The target was an aminotransferase class III-fold pyridoxal phosphate-dependent enzyme from Hyphomicrobiales.

Target sequence, possibly one domain of the enzyme: MKSLEKLFSRRLLAIAQKHPSVQRVAGQGLHWTVELHGPDWRSWRADTTEDPIASRVATRALEAGAVIGTSGEQVSLFLAPPLVISDREADQLLDALDHGLDIADEEHR

Starting nanobody, numbered sequentially along the chain: QVQLVESGGGLVQAEGSLRLSCLVSGDIFDDYSLGWYRQAPGKQREFVARIYNTGTIFYADSVRGRFTISKDNSKKTLYLQMGSLQPEDTAVYYCRLSERRTYWGQGTQVTVSS

This is the structural model for those sequences.
Amino acid sequence: MKSLEKLFSRRLLAIAQKHPSVQRVAGQGLHWTVELHGPDWRSWRADTTEDPIASRVATRALEAGAVIGTSGEQVSLFLAPPLVISDREADQLLDALDHGLDIADEEHR
Amino acid sequence: QVQLVESGGGLVQAEGSLRLSCLVSGDIFDDYSLGWYRQAPGKQREFVARIYNTGTIFYADSVRGRFTISKDNSKKTLYLQMGSLQPEDTAVYYCRLSERRTYWGQGTQVTVSS
């Protein structure tokens, strides 16, 4: 349990440092929130063809095989893997998150 | 201090194959990904393939099934095996390392003739 928490905190801090869309990460144990910000996060409503940034990141992660939740405001991502997740499965989840953030960042550049 | 040098580009016929290499020099300490991007004339640079230090791999839809990304940690080299090449694959291909910072190579030209 504590080793998985260290893996998540290490990986999520690195993700927050390198992705301009990530404002901060917070959490403990296996429950983590990734708070996003970006110039068009308020534009996810009906007069655009683009989904909210959190939904776009979650969609890209799902295409990579990872299920990540989003907040009702569509500005946060939730990671709540099962307690029995392996180190490899945790890394795969975090790789999919990182990939989704990279693609989303590139789409907004 | 990290440097990326691509090689293996060139002129190749349609349906042909080509293998790109990217030599990574410098110290890489933490979680990272290595990838290939490409930029055709008049277009934005686009994602092609990515491999994580954990072994997780992603491909753009346009190349899935035709291209294979791999790395050799002992040689510090990233590869892109490109098969079934078409004229629309013509572009400058860039190697990218993403860790705490992002590093780019200078690119290698791939030209696919019909």

Every structure and binding outcome described here was predicted by computation rather than measured.

The first variant combined Y52R, F58L and E99F, which our model estimated greatly diminished binding. No reliable pose emerged. In the starting design, the binder's CDR2 residue Tyr52 had packed against the target's Asp95, Asp98 and His99 and hydrogen-bonded to them, while nearby Phe58 covered the target's Ala64, Asp95, Ala96 and His99. Removing both rings probably disrupted this helical contact patch. The starting design remained the incumbent.

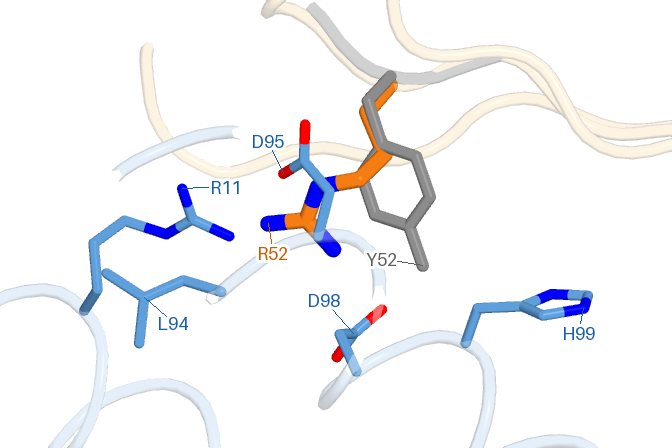
Y52R is overlaid on the earlier pose near target Asp95, Asp98 and His99, with the old side chain gray, the new one orange and target residues blue. Each close-up shows one of several predicted models, with close polar atoms joined by dashes; the text counts only contacts that most of the models share.

For binding to the target, D31E, T54I and F58N were predicted to be highly detrimental, and the complex could not be modelled with confidence. The binder's Asp31, in CDR1, had formed salt bridges with target Arg10 and Arg11, and glutamate kept that charge. Isoleucine, however, lacked the hydroxyl that Thr54 offered target Asp95, and polar asparagine seemed a poor cover for the alanines beneath Phe58.

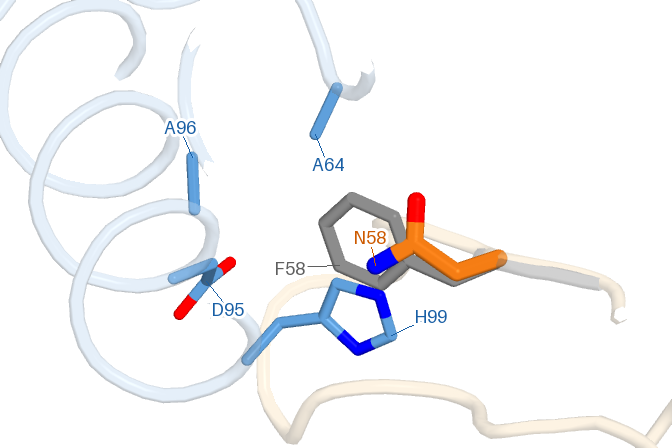
F58N is overlaid on the earlier pose beside target Ala64, Asp95, Ala96 and His99.

Introducing R50K, Y52F and F58Y was expected to leave binding about the same. In CDR2, Lys50 preserved arginine's salt bridge to target Asp102 and hydrogen bond to His99. Phe52 gave up tyrosine's hydrogen bonds but still lay against target Asp95 and Asp98, while Tyr58 packed on Ala64 and His99 and bonded to the Ala96 backbone. Retaining the charge and both rings apparently sufficed, but the incumbent was not displaced.

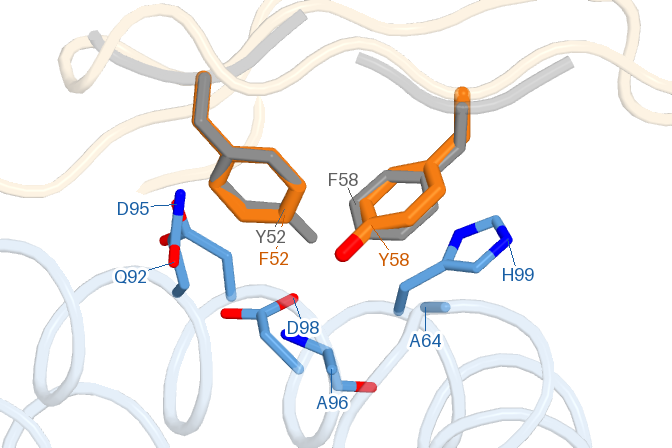
F58Y and Y52F are shown with target Ala64, Asp95, Ala96, Asp98 and His99.

Our model estimated that D31L with Y52V sharply reduced binding. It found no dependable pose. Leucine could not pair with the target's Arg10 and Arg11, and valine was probably too short to span the surface that Tyr52 had covered. Either loss might have been responsible.

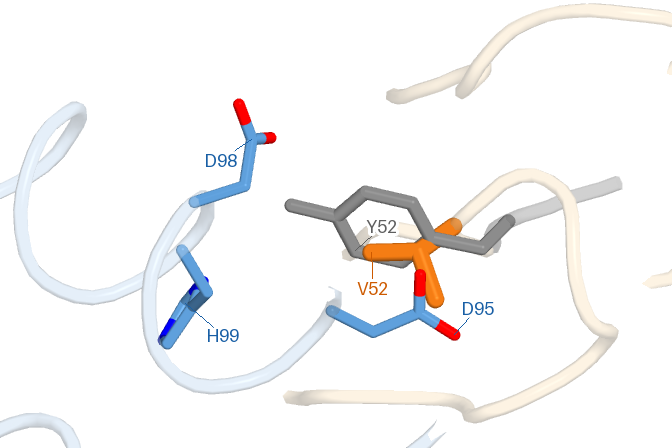
Y52V is overlaid on the earlier pose near target Asp95, Asp98 and His99.

The pairing of D31E and F58T was predicted to be very harmful to binding, leaving the placement of the nanobody uncertain. Threonine offered the target's Ala64 and His99 much less nonpolar surface than phenylalanine had. Glutamate's extra length might also have disturbed the salt bridges to target Arg10 and Arg11, since it had not been tested alone.

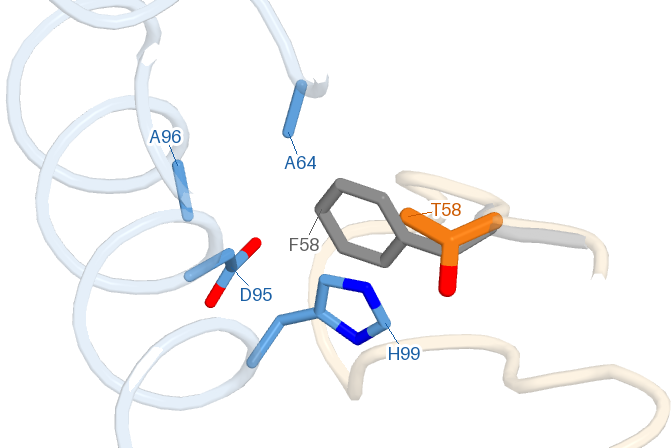
F58T is overlaid on the earlier pose beside target Ala64, Asp95, Ala96 and His99.

Introducing R50M, Y52D and F58L was expected to lower binding severely, and no credible complex was obtained. Methionine removed the positive charge that had paired with target Asp102, while aspartate at binder position 52 would have faced the target's Asp95 and Asp98. Along with the smaller residue at 58, this suggested poorer packing and a charge mismatch with an acidic helix.

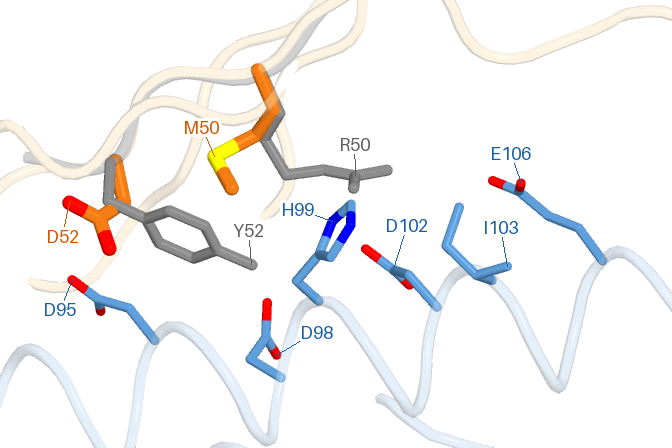
Y52D and R50M are overlaid on the earlier pose near target Asp95, Asp98, His99 and Asp102.

Our model estimated that Y52F with E99Q boosted binding, and this variant became the incumbent. Phe52 packed on target Asp95 and Asp98 without tyrosine's hydrogen bonds. The binder's Arg50 gained a salt bridge to Asp98 and packing on His99, although it also approached the like-charged target Lys18. In CDR3, Gln99 only grazed Lys18, as glutamate had. Losing the hydroxyl may have freed Asp98 for Arg50, but the two mutations were not separated.

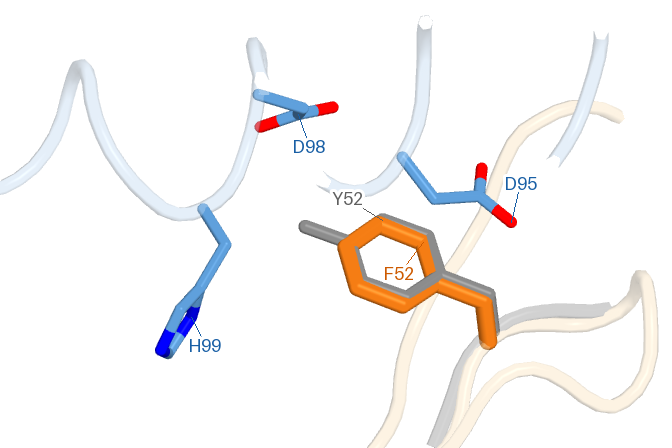
Y52F is shown with target Asp95, Asp98 and His99.

For binding, F52Y, T54D and Q99T were predicted to be strongly detrimental. The variant had no well-defined pose. Tyrosine had been accommodated in the starting design and binder position 99 made little contact, so suspicion fell on T54D. It put a negative charge where threonine had nestled against the target's Asp91 and Asp95.

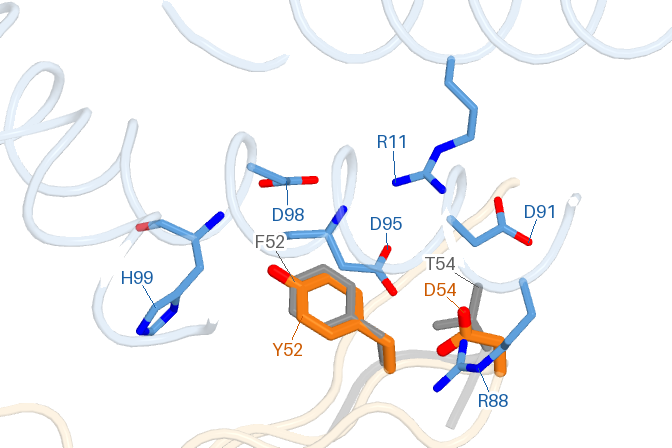
F52Y and T54D are overlaid on the earlier pose near target Asp91, Asp95, Asp98 and His99.

Introducing R50E, F52L and F58G was expected to weaken binding drastically, and no trustworthy pose resulted. Glutamate reversed the charge that had engaged target Asp98 and Asp102, probably turning attraction into repulsion. Leucine reduced the packing surface at binder position 52, and glycine left no side chain to cover target Ala64 and His99.

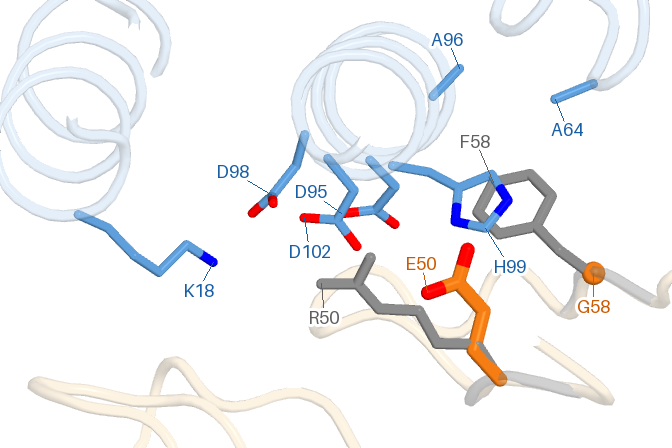
R50E and F58G are overlaid on the earlier pose near target Ala64, Asp98, His99 and Asp102.

Our model estimated that F52V, F58H and Q99E greatly diminished binding. It could not settle on a pose. Q99E merely restored the starting residue, which pointed to the CDR2 mutations. Valine offered little reach toward target Asp95 and Asp98, and histidine, although aromatic, was perhaps too polar for the patch around target Ala64.

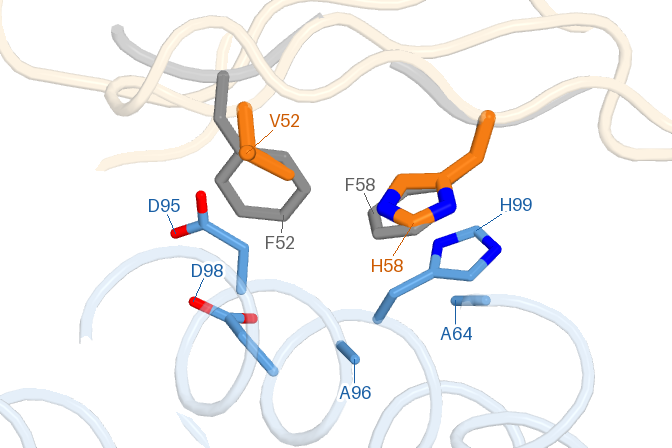
F58H and F52V are overlaid on the earlier pose near target Ala64, Asp95, Asp98 and His99.

The combination of F52V, T54Y and T56P was predicted to be very damaging to binding and gave no reliable complex. The binder's Thr54 and Thr56 had both hydrogen-bonded to target Asp95. Bulky tyrosine was unlikely to reproduce that geometry, and proline lacked a hydroxyl and could distort the loop. The ring that had rested on the same aspartate was also gone.

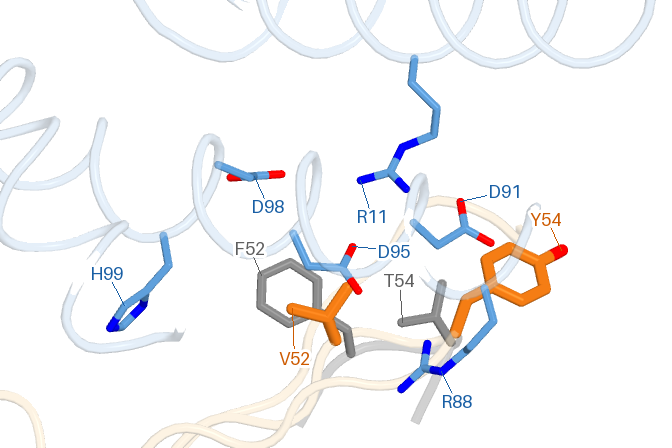
F52V and T54Y are overlaid on the earlier pose near target Asp91, Asp95 and Asp98.

Introducing G55F and F58L was expected to lower binding steeply, with no convincing pose. The binder's Gly55 had made no stable target contact, so contacts did not explain its role. Glycine often permits tight turns, however, and phenylalanine may have strained the loop carrying both threonines. Leucine may also have fitted less well against target Ala64 and His99.

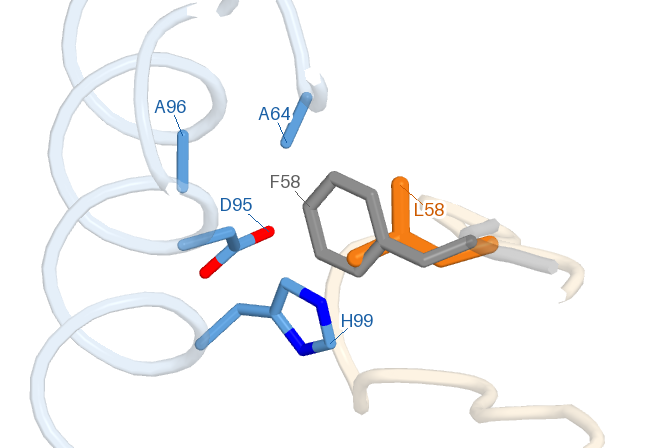
F58L is shown with target Ala64, Asp95, Ala96 and His99.

Our model estimated that D31N, T54R and F58Y greatly reduced binding. Asn31 still touched target Arg11, but the salt bridges to Arg10 and Arg11 disappeared. Arg54 paired with target Asp91 at the cost of threonine's hydrogen bond to Asp95, and it came close to the positive Arg11. The binder's Arg50 also lost its bridge to Asp98. Tyr58 made the same contacts as in the earlier neutral variant, so the altered charges were the likelier cause.

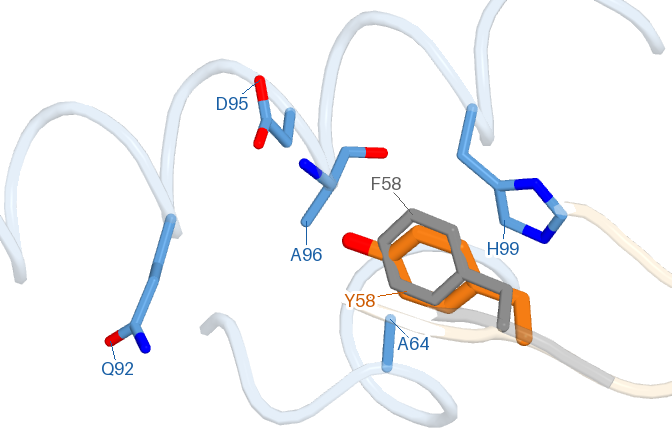
F58Y is shown with target Ala64, Gln92, Asp95, Ala96 and His99.

For binding to the target, N53S, S98H and R100L were predicted to be beneficial, and all three passed into the new incumbent. Where serine had only skimmed target Lys18, the binder's His98 hydrogen-bonded to that residue's backbone and packed on target His19. Leu100 lightly touched target Gln17 and Lys18, while Ser53, like asparagine, made no lasting contact. Elsewhere, Asp31 gained packing on target Ala14 and Arg50 was no longer close to Lys18. Histidine's longer reach was a plausible contributor, though it was not tested alone.

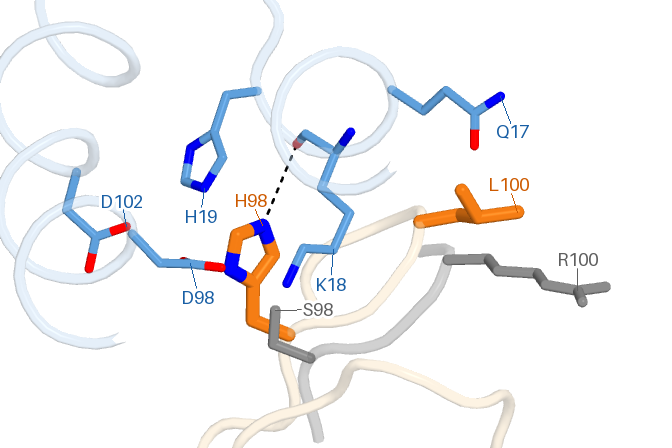
S98H and R100L are shown with target Gln17, Lys18 and His19.

Introducing R50H and F52H was expected to lower binding substantially. His50 kept contact with target His99 but lost the salt bridges to Asp98 and Asp102, as suited a shorter, mostly uncharged residue. His52 gained a hydrogen bond to Asp98 but no longer packed on His99, and the binder's Asp61 approached the like-charged target Glu63. The new hydrogen bond apparently could not replace the lost charge pairing.

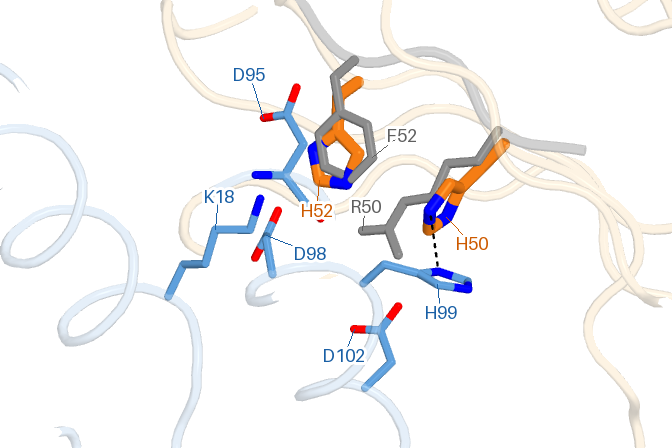
F52H and R50H are shown with target Asp95, Asp98, His99 and Asp102.

Our model estimated that D31K, F58L and L100K sharply diminished binding. Lys31 lost all of aspartate's stable contacts, probably repelled by target Arg10 and Arg11. Leu58 still packed on target Ala64 and His99 but not Asp95 or Ala96. Lys100 lay against target Lys18, while the binder's His98 lost its packing on His19. The charge reversal at position 31 was the most evident liability.

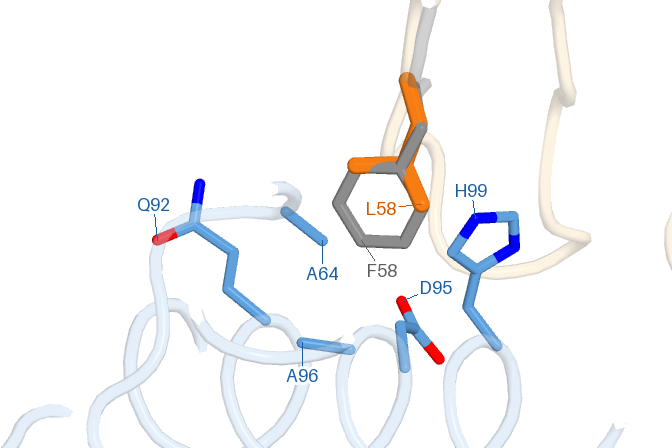
F58L is shown with target Ala64, Gln92, Asp95, Ala96 and His99.

Together, F52L and T56D were predicted to be highly unfavorable for binding, and the pose became indeterminate. Thr56 had hydrogen-bonded to both Arg88 and Asp95 of the target. Aspartate might have suited the arginine but would likely have repelled Asp95, and leucine lacked the flat face that Phe52 laid across the helix.

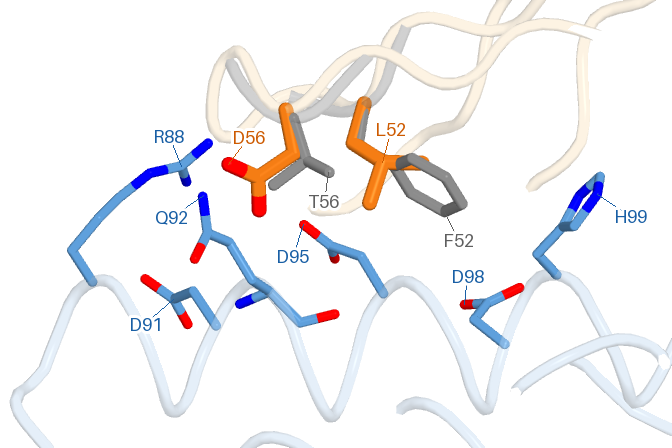
F52L and T56D are overlaid on the earlier pose near target Arg88, Asp95, Asp98 and His99.

Introducing F29D, F58I and L100K was expected to raise binding, and this variant became the incumbent. Ile58 retained packing on target Ala64 and His99 while giving up Asp95 and Ala96, so a ring was not essential there. Neither residue at CDR1 position 29 made steady contact, Lys100 only brushed target Gln17 and Lys18, and Arg50 lost its packing on His99. The contacts did not explain the gain.

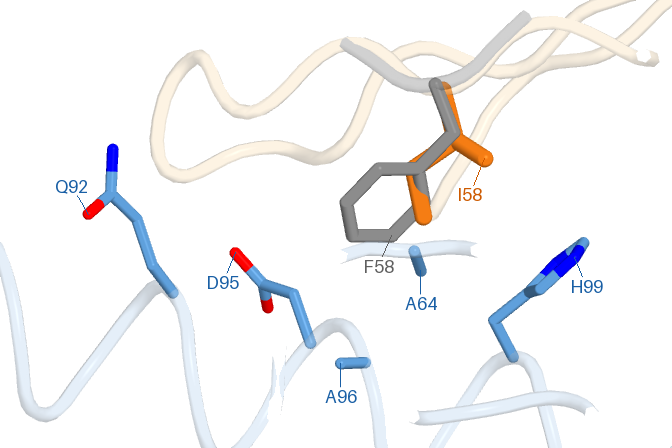
F58I is shown with target Ala64, Gln92, Asp95, Ala96 and His99.

Our model estimated that T54F with T56I greatly diminished binding. No secure pose was found, and the incumbent stood. The two threonines had hydrogen-bonded to the target's Arg88 and Asp95, and removing both hydroxyls probably left larger, nonpolar side chains against charged groups that needed polar partners.

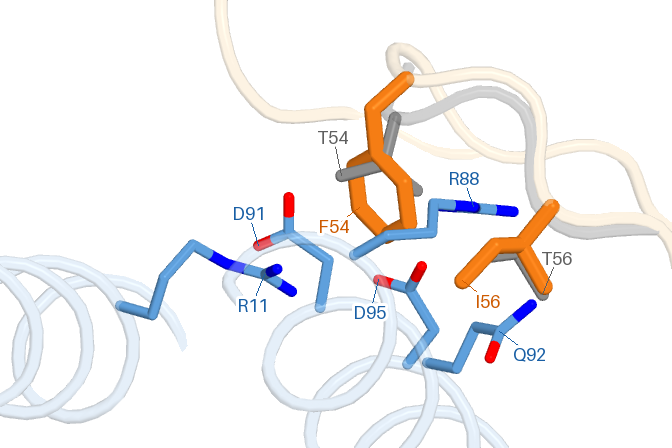
T54F and T56I are overlaid on the earlier pose near target Arg88, Asp91 and Asp95.

The best design carried F29D, Y52F, N53S, F58I, S98H, E99Q and R100K. It had a confidently modelled interface and was predicted to bind far better than the starting nanobody.

Its sequence was: QVQLVESGGGLVQAEGSLRLSCLVSGDIDDDYSLGWYRQAPGKQREFVARIFSTGTIIYADSVRGRFTISKDNSKKTLYLQMGSLQPEDTAVYYCRLHQKRTYWGQGTQVTVSS

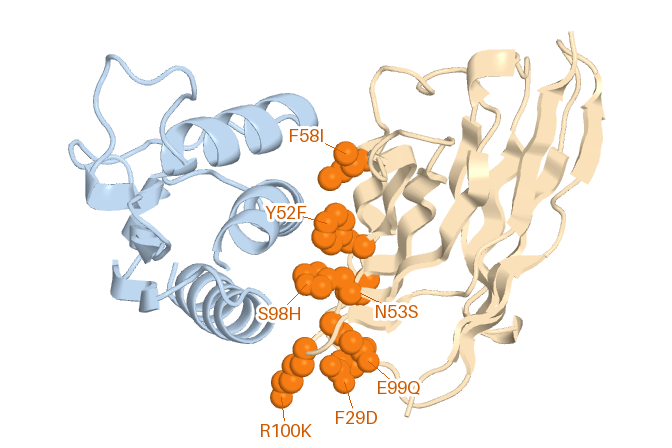
The whole final complex is shown with the target pale blue, the binder pale orange and side chains that differ from the start as orange spheres.

The predictions favored a binder whose CDR2 matched the target's acidic helix. At binder position 50 they favored a long, positive side chain, with arginine bridging target Asp98 and Asp102, and the binder's Arg96 also pairing with Asp102. Position 52 suited phenylalanine lying across target Asp95, Asp98 and His99. Small hydroxyl-bearing threonines at 54 and 56 served target Asp95 and Arg88. Position 58 suited a largely hydrophobic residue over target Ala64 and His99, whether isoleucine, phenylalanine or tyrosine, while framework Phe47 also packed on His99. Beyond CDR2, the predictions favored aspartate at 31 facing target Arg10 and Arg11, and histidine at 98 reaching target Lys18 and His19.

They disfavored acidic residues at binder positions 50, 52, 54 and 56, loss of the negative charge at 31, nonaromatic residues or histidine at 52, bulk at 54 through 56, and small or polar residues at 58. Leucine at 58 also appeared only in variants predicted to bind poorly. Because every variant combined mutations, these preferences remained inferences about the individual positions.